# Mutating a nanobody against an acetyltransferase

The target is an acetyltransferase, with this sequence: MQLVSDCSVGEGTRIWNFVNLYGCTIGRDCMVGCFTEIQKGVVIGDRTRVQSHSFICEMVEVGSDCFIAHGVMFINDVYPPQPDPADWKGTVVEDGVSIGSNATILPVRIGKGAIVGAGAVVTKDVPPGAVVAGNPARVLRYRQ

Our starting nanobody, numbered straight along the chain like the target, is: EVQLVESGGGLVQAGGSLRLSCVASGISLRNRRMAWYRQPPGNERDWVATIGALVILYADSVKGRFTVSRDNAKNTLYLQMNSLEPEDTATYYCWDYQTDIWGQGTLVTVSS

Folding the sequences together gives this model.
Amino acid sequence: MQLVSDCSVGEGTRIWNFVNLYGCTIGRDCMVGCFTEIQKGVVIGDRTRVQSHSFICEMVEVGSDCFIAHGVMFINDVYPPQPDPADWKGTVVEDGVSIGSNATILPVRIGKGAIVGAGAVVTKDVPPGAVVAGNPARVLRYRQ
Amino acid sequence: EVQLVESGGGLVQAGGSLRLSCVASGISLRNRRMAWYRQPPGNERDWVATIGALVILYADSVKGRFTVSRDNAKNTLYLQMNSLEPEDTATYYCWDYQTDIWGQGTLVTVSS
């Protein structure tokens, strides 16, 4: 059982059962794991994998060659509840980013090739190539 | 008031090229999620391409032949169409995700 409505999905992309995808655009050769919700207007680049139980809210853009692990939660309402969508803020995940399981992502830009550790709470932009972890997340090191 | 106005359509021979423009007013196109759609004669509207702040995606039928871009100074979205085929004949529309507003469309006819 899949709920996929008003989506554009590129060739070779695999979508598992028990998803709720609506109004989104997903590139080629992606993967969307079970129990994932991807909301209206979200854009996912080519070859990006979104693992099970993740929630990708409106106004999020994910680049190509990213890895979104299990149970990753994106937030667009920093001061909930915000009933007016005009007050929502979005996230941009640049190409080649890996986000560990159960991370929480507030509205930020995550730079190309960065790694977000499992369970991290990301409250500020992540520089390209940075490895961040913790709550609130802090830079541990930079990738080579 | 938000308005999107497409232009640049016309008659072109198969194998030819055409560049469509979508001029926006009432909104800024900078980093904005926009898309191109097309409606072939007698058919439903088909997705062509989407451009976001970072990501650009194309329908499989146009990938490698069409390029979407924008000019922030002119507040204009472009669709460069190369290697046109008769199957590309359609009215082309630009669309703004945030407001759900469509342009009026511009007709492209590709003759064999």

All structures and binding outcomes here are computed predictions, with no experiment behind them.

## Asparagine in place of Leu57

We begin in the nanobody's CDR2, with asparagine in place of Leu57. The leucine rests against Thr25, Ile26, Gly27 and Val43 of the target.

Predicted binding is weaker than for the starting design, and the mutant cannot be placed on the target with confidence. Asparagine is close to leucine in size, so the likely trouble is a polar amide on a patch that prefers hydrocarbon.

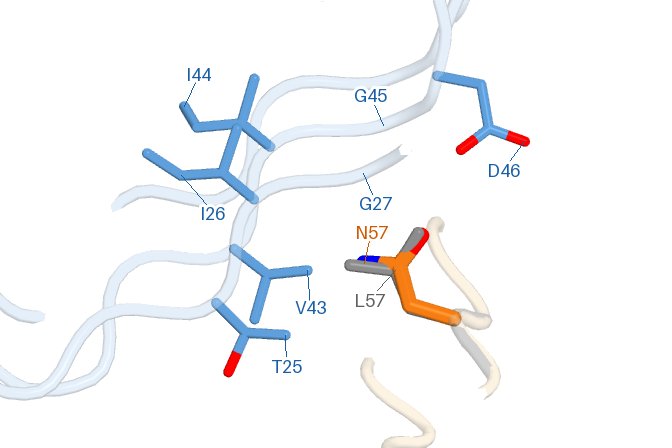
Asparagine (orange) in place of Leu57 (gray), laid onto the earlier pose, with target residues including Thr25, Ile26, Gly27 and Val43 in blue. Here and below, any dashes link polar atoms that lie close in one sampled model; the description keeps to bonds found in a majority of the models.

## Phenylalanine in place of Leu57

Now take the same leucine, lying across the target's Thr25 to Gly27 and Val43, and put phenylalanine in its place.

This design is also a poorer predicted binder than the start, with no reliable pose. So being hydrophobic is apparently not enough: a broad, rigid ring may not fit where leucine does. We keep Leu57.

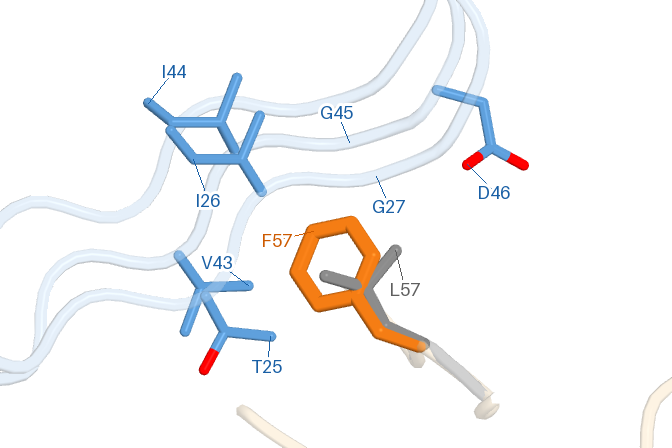
Phenylalanine in place of Leu57, overlaid on the earlier pose beside target Thr25, Ile26, Gly27 and Val43.

## Tyrosine in place of Gly52

Staying in CDR2, we try tyrosine in place of Gly52, which only grazes the target's Glu61.

The mutant is expected to be a weaker binder than the starting design, and its position on the target is uncertain. Little contact need not mean spare room, and the ring may simply crowd this spot.

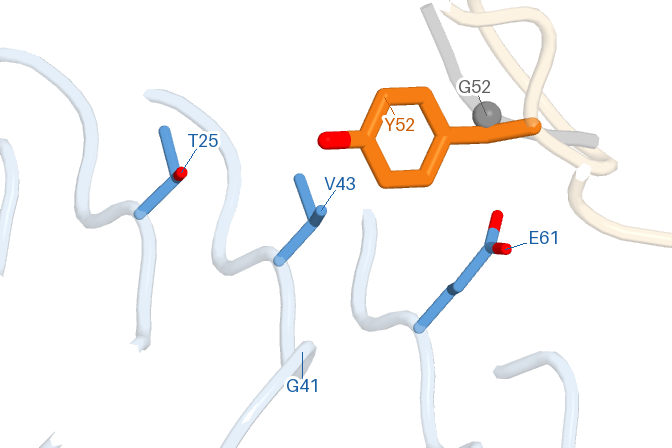
Tyrosine in place of Gly52, with target Thr25, Gly41, Val43 and Glu61.

## Tyrosine in place of Arg33

Over in CDR1, the mutation is tyrosine in place of Arg33. The arginine hydrogen-bonds to the target backbone at Gly41 and Val60, and lies along Gly41, Val42 and Val43.

Predicted binding is weaker, so the starting design stands. No convincing complex emerges. Arginine can donate hydrogen bonds in several directions from the end of a flexible chain, which tyrosine probably cannot imitate.

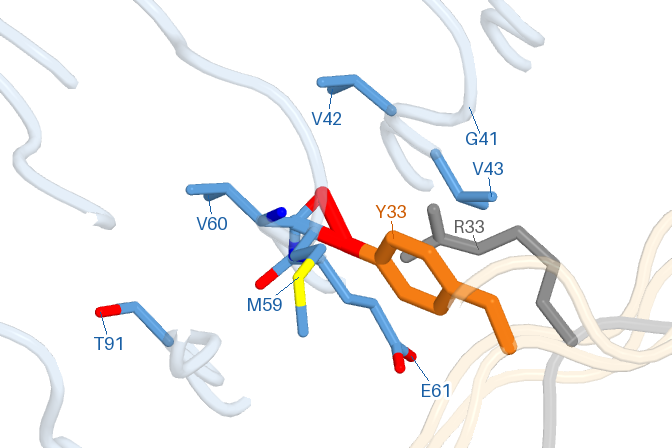
Tyrosine in place of Arg33, near target Gly41 to Val43 and Met59 to Glu61.

## Methionine in place of Tyr97

In CDR3, we put methionine in place of Tyr97. The tyrosine sits against the target's Lys40 and Gly41, with hydrogen bonds to Glu58 and the Lys40 backbone.

This is a better predicted binder, and it becomes the best design so far. Met97 gives up those hydrogen bonds and settles against target Gly41 and Val43. Elsewhere, the binder's Arg33 trades packing against target Gly41 for Met59, its Val55 reaches target Gly63, and its Lys63 loses a salt bridge to target Asp46. A flexible, nonpolar side chain may suit the surface around Val43 well enough to outweigh the lost polar contacts.

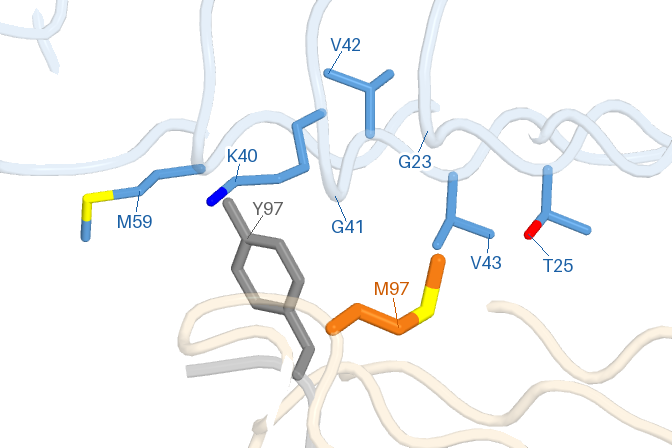
Methionine in place of Tyr97, with target residues including Lys40, Gly41, Val43 and Met59.

## Tyrosine in place of Arg33, alongside Met97

With Met97 carried forward, we return to tyrosine in place of Arg33. Here the arginine hydrogen-bonds to the backbone of target Gly41 and leans on Val43 and Met59.

Predicted binding is far weaker than for the best design so far, and again there is no dependable pose. The change in CDR3 does not seem to have made the arginine any easier to replace.

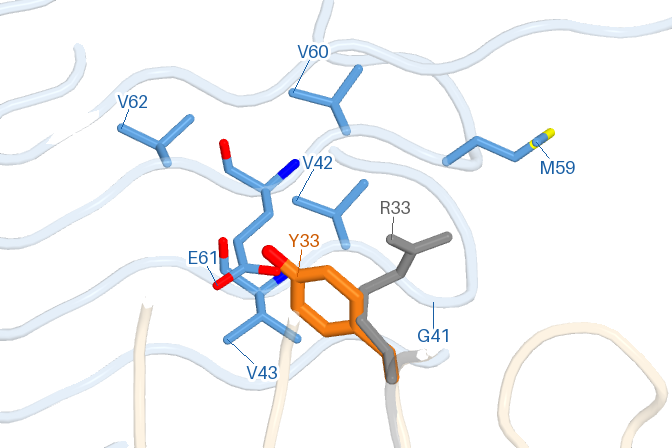
Tyrosine in place of Arg33, superimposed on the earlier pose near target Gly41, Val43, Met59 and Glu61.

## Leucine in place of Arg33

What about leucine in place of Arg33? We are replacing the same hydrogen bond to target Gly41 and the same packing against Val43 and Met59.

We get a much poorer predicted binder, one that cannot be positioned reliably. Since neither an aromatic nor an aliphatic replacement serves, the site probably depends on arginine's reach and its charged, hydrogen-bonding tip.

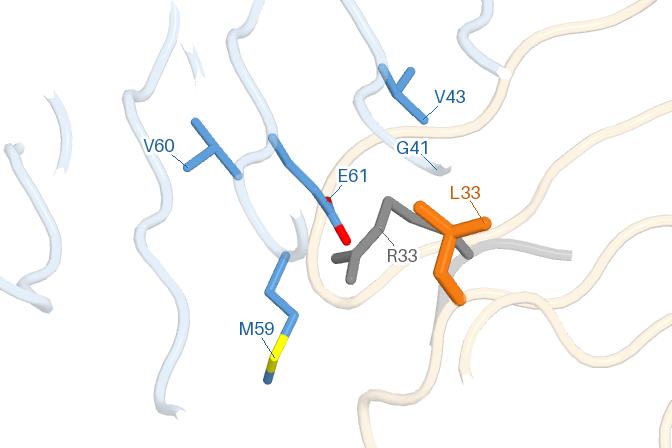
Leucine in place of Arg33, with target Gly41, Val43 and Met59 to Glu61.

## Lysine in place of Leu54

Back in CDR2, we try lysine in place of Leu54. The leucine's backbone hydrogen-bonds to the target's Glu61, and the residue nestles against Glu61, Val92 and Glu94.

This design is expected to be a far weaker binder, and the prediction offers no trustworthy pose. You might think the neighboring glutamates would welcome a positive charge, but nonpolar contact with Val92 and the glutamates' carbon stems seems to matter more.

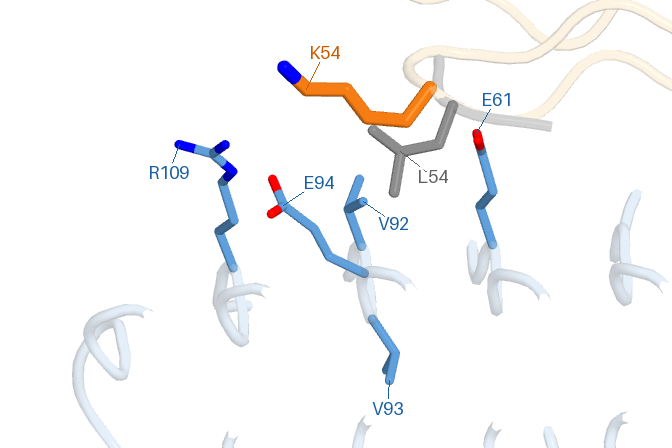
Lysine in place of Leu54, among target Glu61, Val92, Glu94 and Arg109.

## Isoleucine in place of Ala53

Next door, we put isoleucine in place of Ala53, whose contact is a hydrogen bond from its backbone to target Glu61.

Predicted binding is stronger, and Ile53 joins Met97 in the best design so far. The isoleucine keeps the same backbone bond, so its own contacts don't explain the gain. The binder's Arg33, however, gains a salt bridge to target Glu61 and moves its hydrogen bond from the backbone of Gly41 to that of Met59, while binder Val55 loses touch with target Gly63. The benefit may be indirect, through the way the loops settle around Glu61.

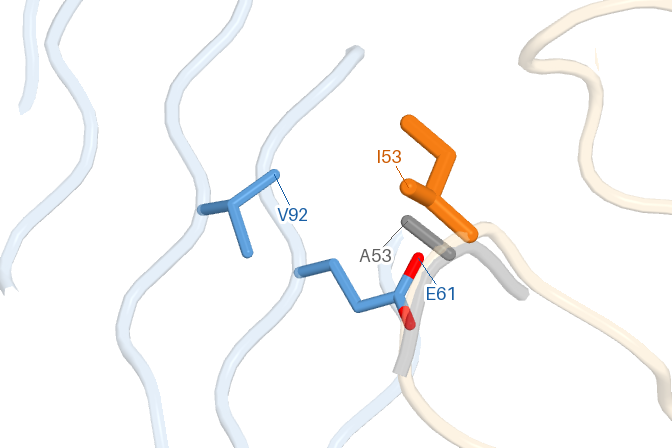
Isoleucine in place of Ala53, beside target Glu61 and Val92.

## Asparagine in place of Thr50

The next design has asparagine in place of Thr50. This CDR2 threonine hydrogen-bonds to the target's Thr25 and touches both Thr25 and Val43.

It is a far poorer predicted binder than the best design so far, with no well-defined placement. Both side chains are polar, but asparagine lacks the methyl group and holds its polar atoms farther out, which could spoil the packing and the hydrogen bond together.

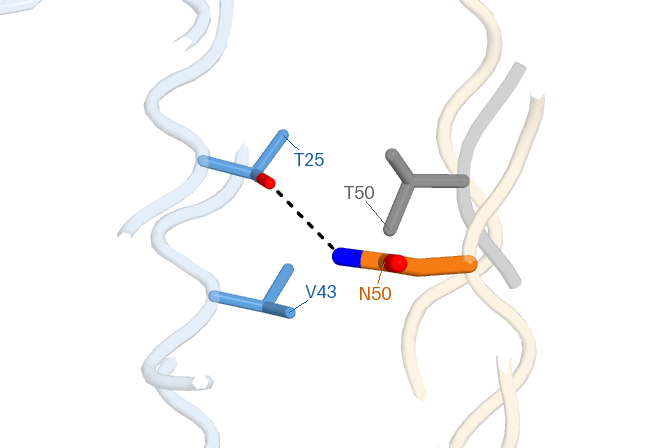
Asparagine in place of Thr50, beside target Thr25 and Val43.

## Threonine in place of Val55

Now consider threonine in place of Val55, also in CDR2. The valine fits against target Val43, Gly45 and Glu61, and its backbone hydrogen-bonds to Glu61.

Predicted binding comes out weaker. Thr55 retains the backbone bond, but the packing is gone. The two residues have nearly the same shape, with a hydroxyl replacing a methyl, which suggests that this spot wants a nonpolar surface.

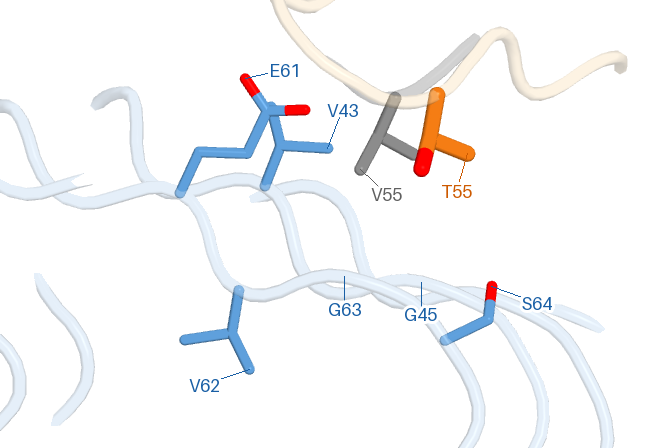
Threonine in place of Val55, with target residues including Val43, Gly45 and Glu61.

## Glycine in place of Gln98

We move to CDR3 for glycine in place of Gln98, a residue that just brushes the target's Lys40.

Predicted binding is about the same, and the glutamine stays. Gly98 makes no consistent contact with the target, so the side chain it replaces was probably contributing little.

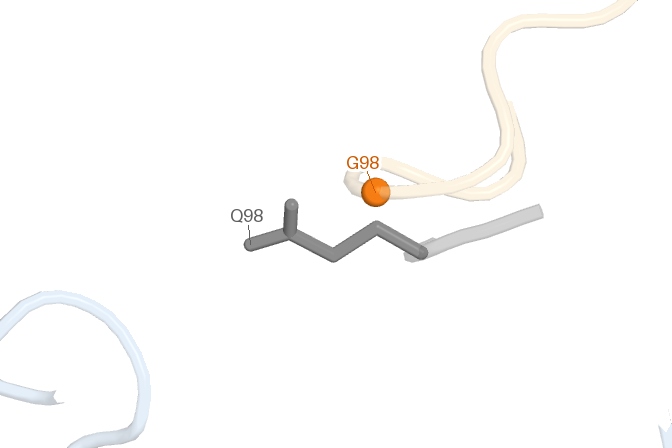
Glycine in place of Gln98, with no target residue near enough to draw.

## Alanine in place of Gly52

Here we put alanine in place of Gly52, the CDR2 residue in glancing contact with target Glu61.

The design is expected to bind about as well as the best design so far, and we don't carry it forward. The new methyl meets target Val43, and the binder's Lys63 comes to rest on target Arg28. There seems to be room for a methyl, though the added contacts bring no clear benefit.

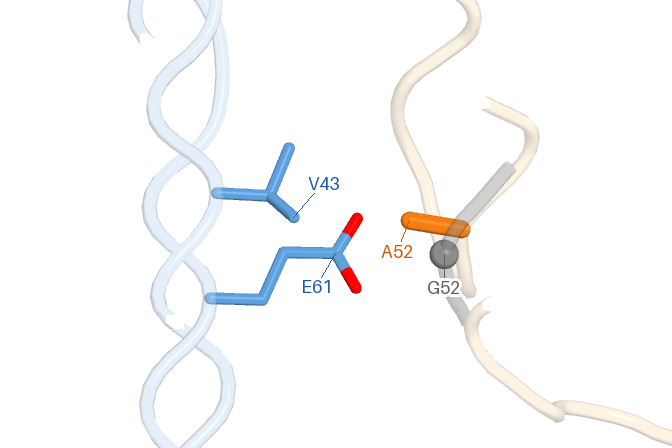
Alanine in place of Gly52, with target Val43 and Glu61.

## Isoleucine in place of Gly52

At the same position we try isoleucine in place of Gly52, starting again from that faint contact with target Glu61.

This time predicted binding is much weaker, and no credible pose is found. With alanine tolerated and both tyrosine and isoleucine unfavorable, the simplest reading is a tight size limit.

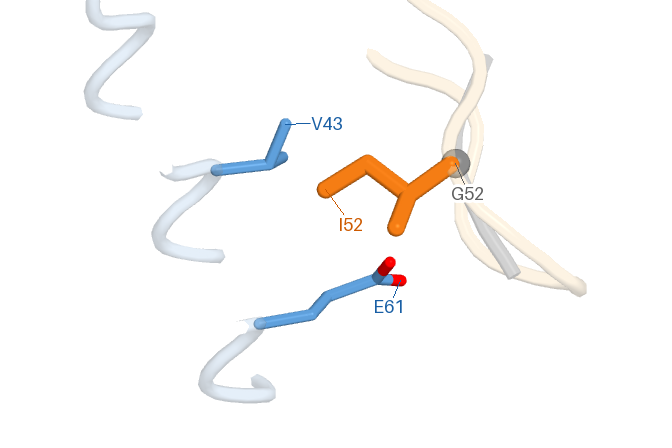
Isoleucine in place of Gly52, laid onto the earlier pose next to target Val43 and Glu61.

## Isoleucine in place of Leu54

Next comes isoleucine in place of Leu54. At this stage the leucine contacts target Val92 and Glu94, with its backbone hydrogen-bonded to Glu61.

The mutant is expected to be a stronger binder, so the best design so far now carries Ile53, Ile54 and Met97. Ile54 preserves those contacts and adds packing against Glu61, and the binder's Arg33 regains its hydrogen bond to the backbone of target Gly41. Branching closer to the backbone may give a snugger fit while keeping the nonpolar character that lysine gave up.

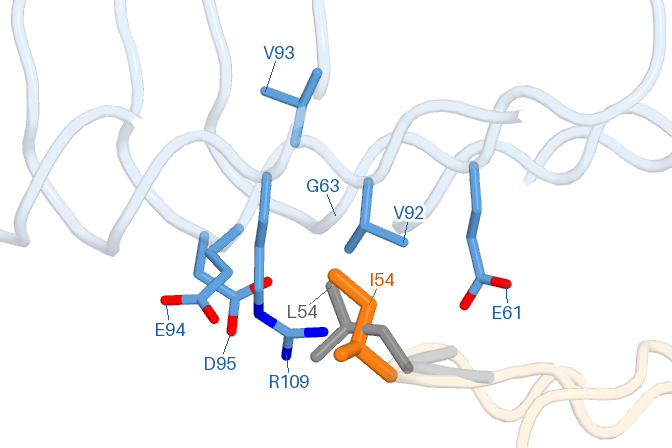
Isoleucine in place of Leu54, with target residues including Glu61, Val92 and Glu94.

## Glycine in place of Gln98, alongside Ile54

On this background we revisit glycine in place of Gln98. The glutamine now skims both Lys40 and Met59 of the target.

Predicted binding is essentially unchanged, and we again keep the glutamine. Gly98 has only a marginal contact with Lys40, as you would expect of a position on the fringe of the interface.

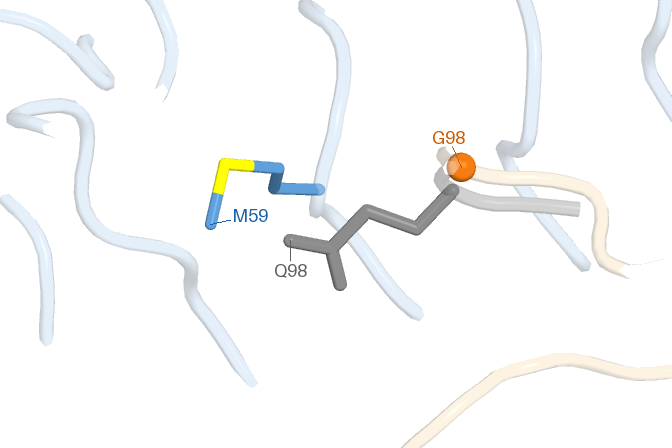
Glycine in place of Gln98, near target Met59.

## Tryptophan in place of Val55

Now we put tryptophan in place of Val55. The valine still lies against target Val43, Gly45 and Glu61, with its backbone bonded to Glu61.

The result is a much poorer predicted binder. Trp55 keeps those contacts, extends to target Val62 and Gly63, and hydrogen-bonds to the Val62 backbone. But the nanobody shifts on the target. Its Gln98 picks up target Met59 and Pro85, while its Arg33 comes off target Val43 and its framework Trp47 comes off target Ser8 and Thr25. The large ring probably levers the binder out of position, so more contacts at one residue can come at the expense of the interface as a whole.

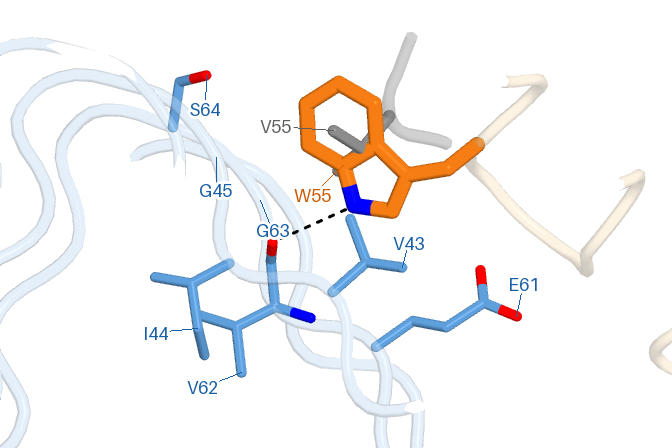
Tryptophan in place of Val55, with target Val43 to Gly45 and Glu61 to Ser64.

## Aspartate in place of Arg30

In CDR1, we try aspartate in place of Arg30, which has no lasting contact with the target.

Predicted binding stays about level, and the mutation is not kept. Asp30 doesn't engage the target either, which is presumably why reversing the charge matters so little.

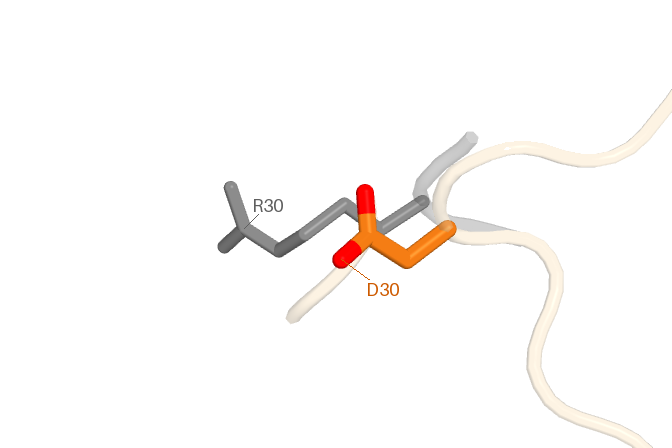
Aspartate in place of Arg30, with no target residue close enough to show.

## Isoleucine in place of Ala53 and Leu54, methionine in place of Tyr97

The best design overall combines these three mutations: EVQLVESGGGLVQAGGSLRLSCVASGISLRNRRMAWYRQPPGNERDWVATIGIIVILYADSVKGRFTVSRDNAKNTLYLQMNSLEPEDTATYYCWDMQTDIWGQGTLVTVSS

It is a far better predicted binder than the starting nanobody, although confidence in its modelled interface is only moderate.

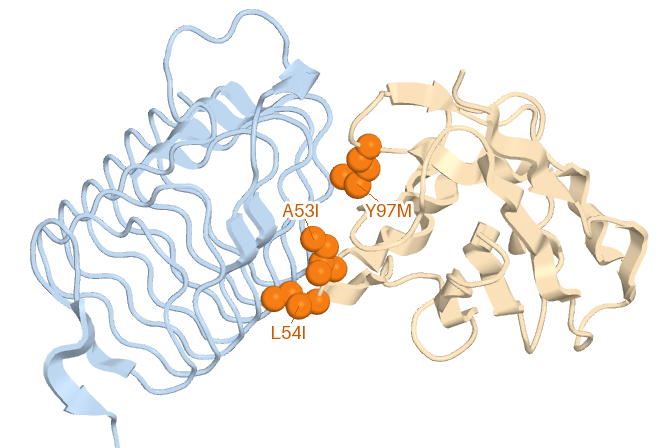
The whole final complex, with the target in pale blue, the binder in pale orange, and the side chains of Ile53, Ile54 and Met97 as orange spheres.

So what does this target want from a binder? The predictions favor a CDR2 whose backbone at positions 53 to 55 hydrogen-bonds to the target's Glu61, with branched, nonpolar side chains along it: isoleucines at 53 and 54 against target Val92, and valine at 55 against target Val43 and Gly45. They favor arginine at binder position 33, pairing with Glu61 and bonding to the target backbone, and methionine at 97 against target Gly41 and Val43. The binder's Thr50 and Leu57 cover the area around target Thr25, together with its Trp47, which is never mutated here.

The predictions argue against bulky residues at binder position 52, aromatic rings at 55 or 57, and polar or charged replacements at 54, 55 or 57, even with acidic target residues nearby. They also disfavor every replacement tried for Arg33 and Thr50. Binder positions 30 and 98 look more forgiving, since the mutations tried there leave predicted binding about where it was.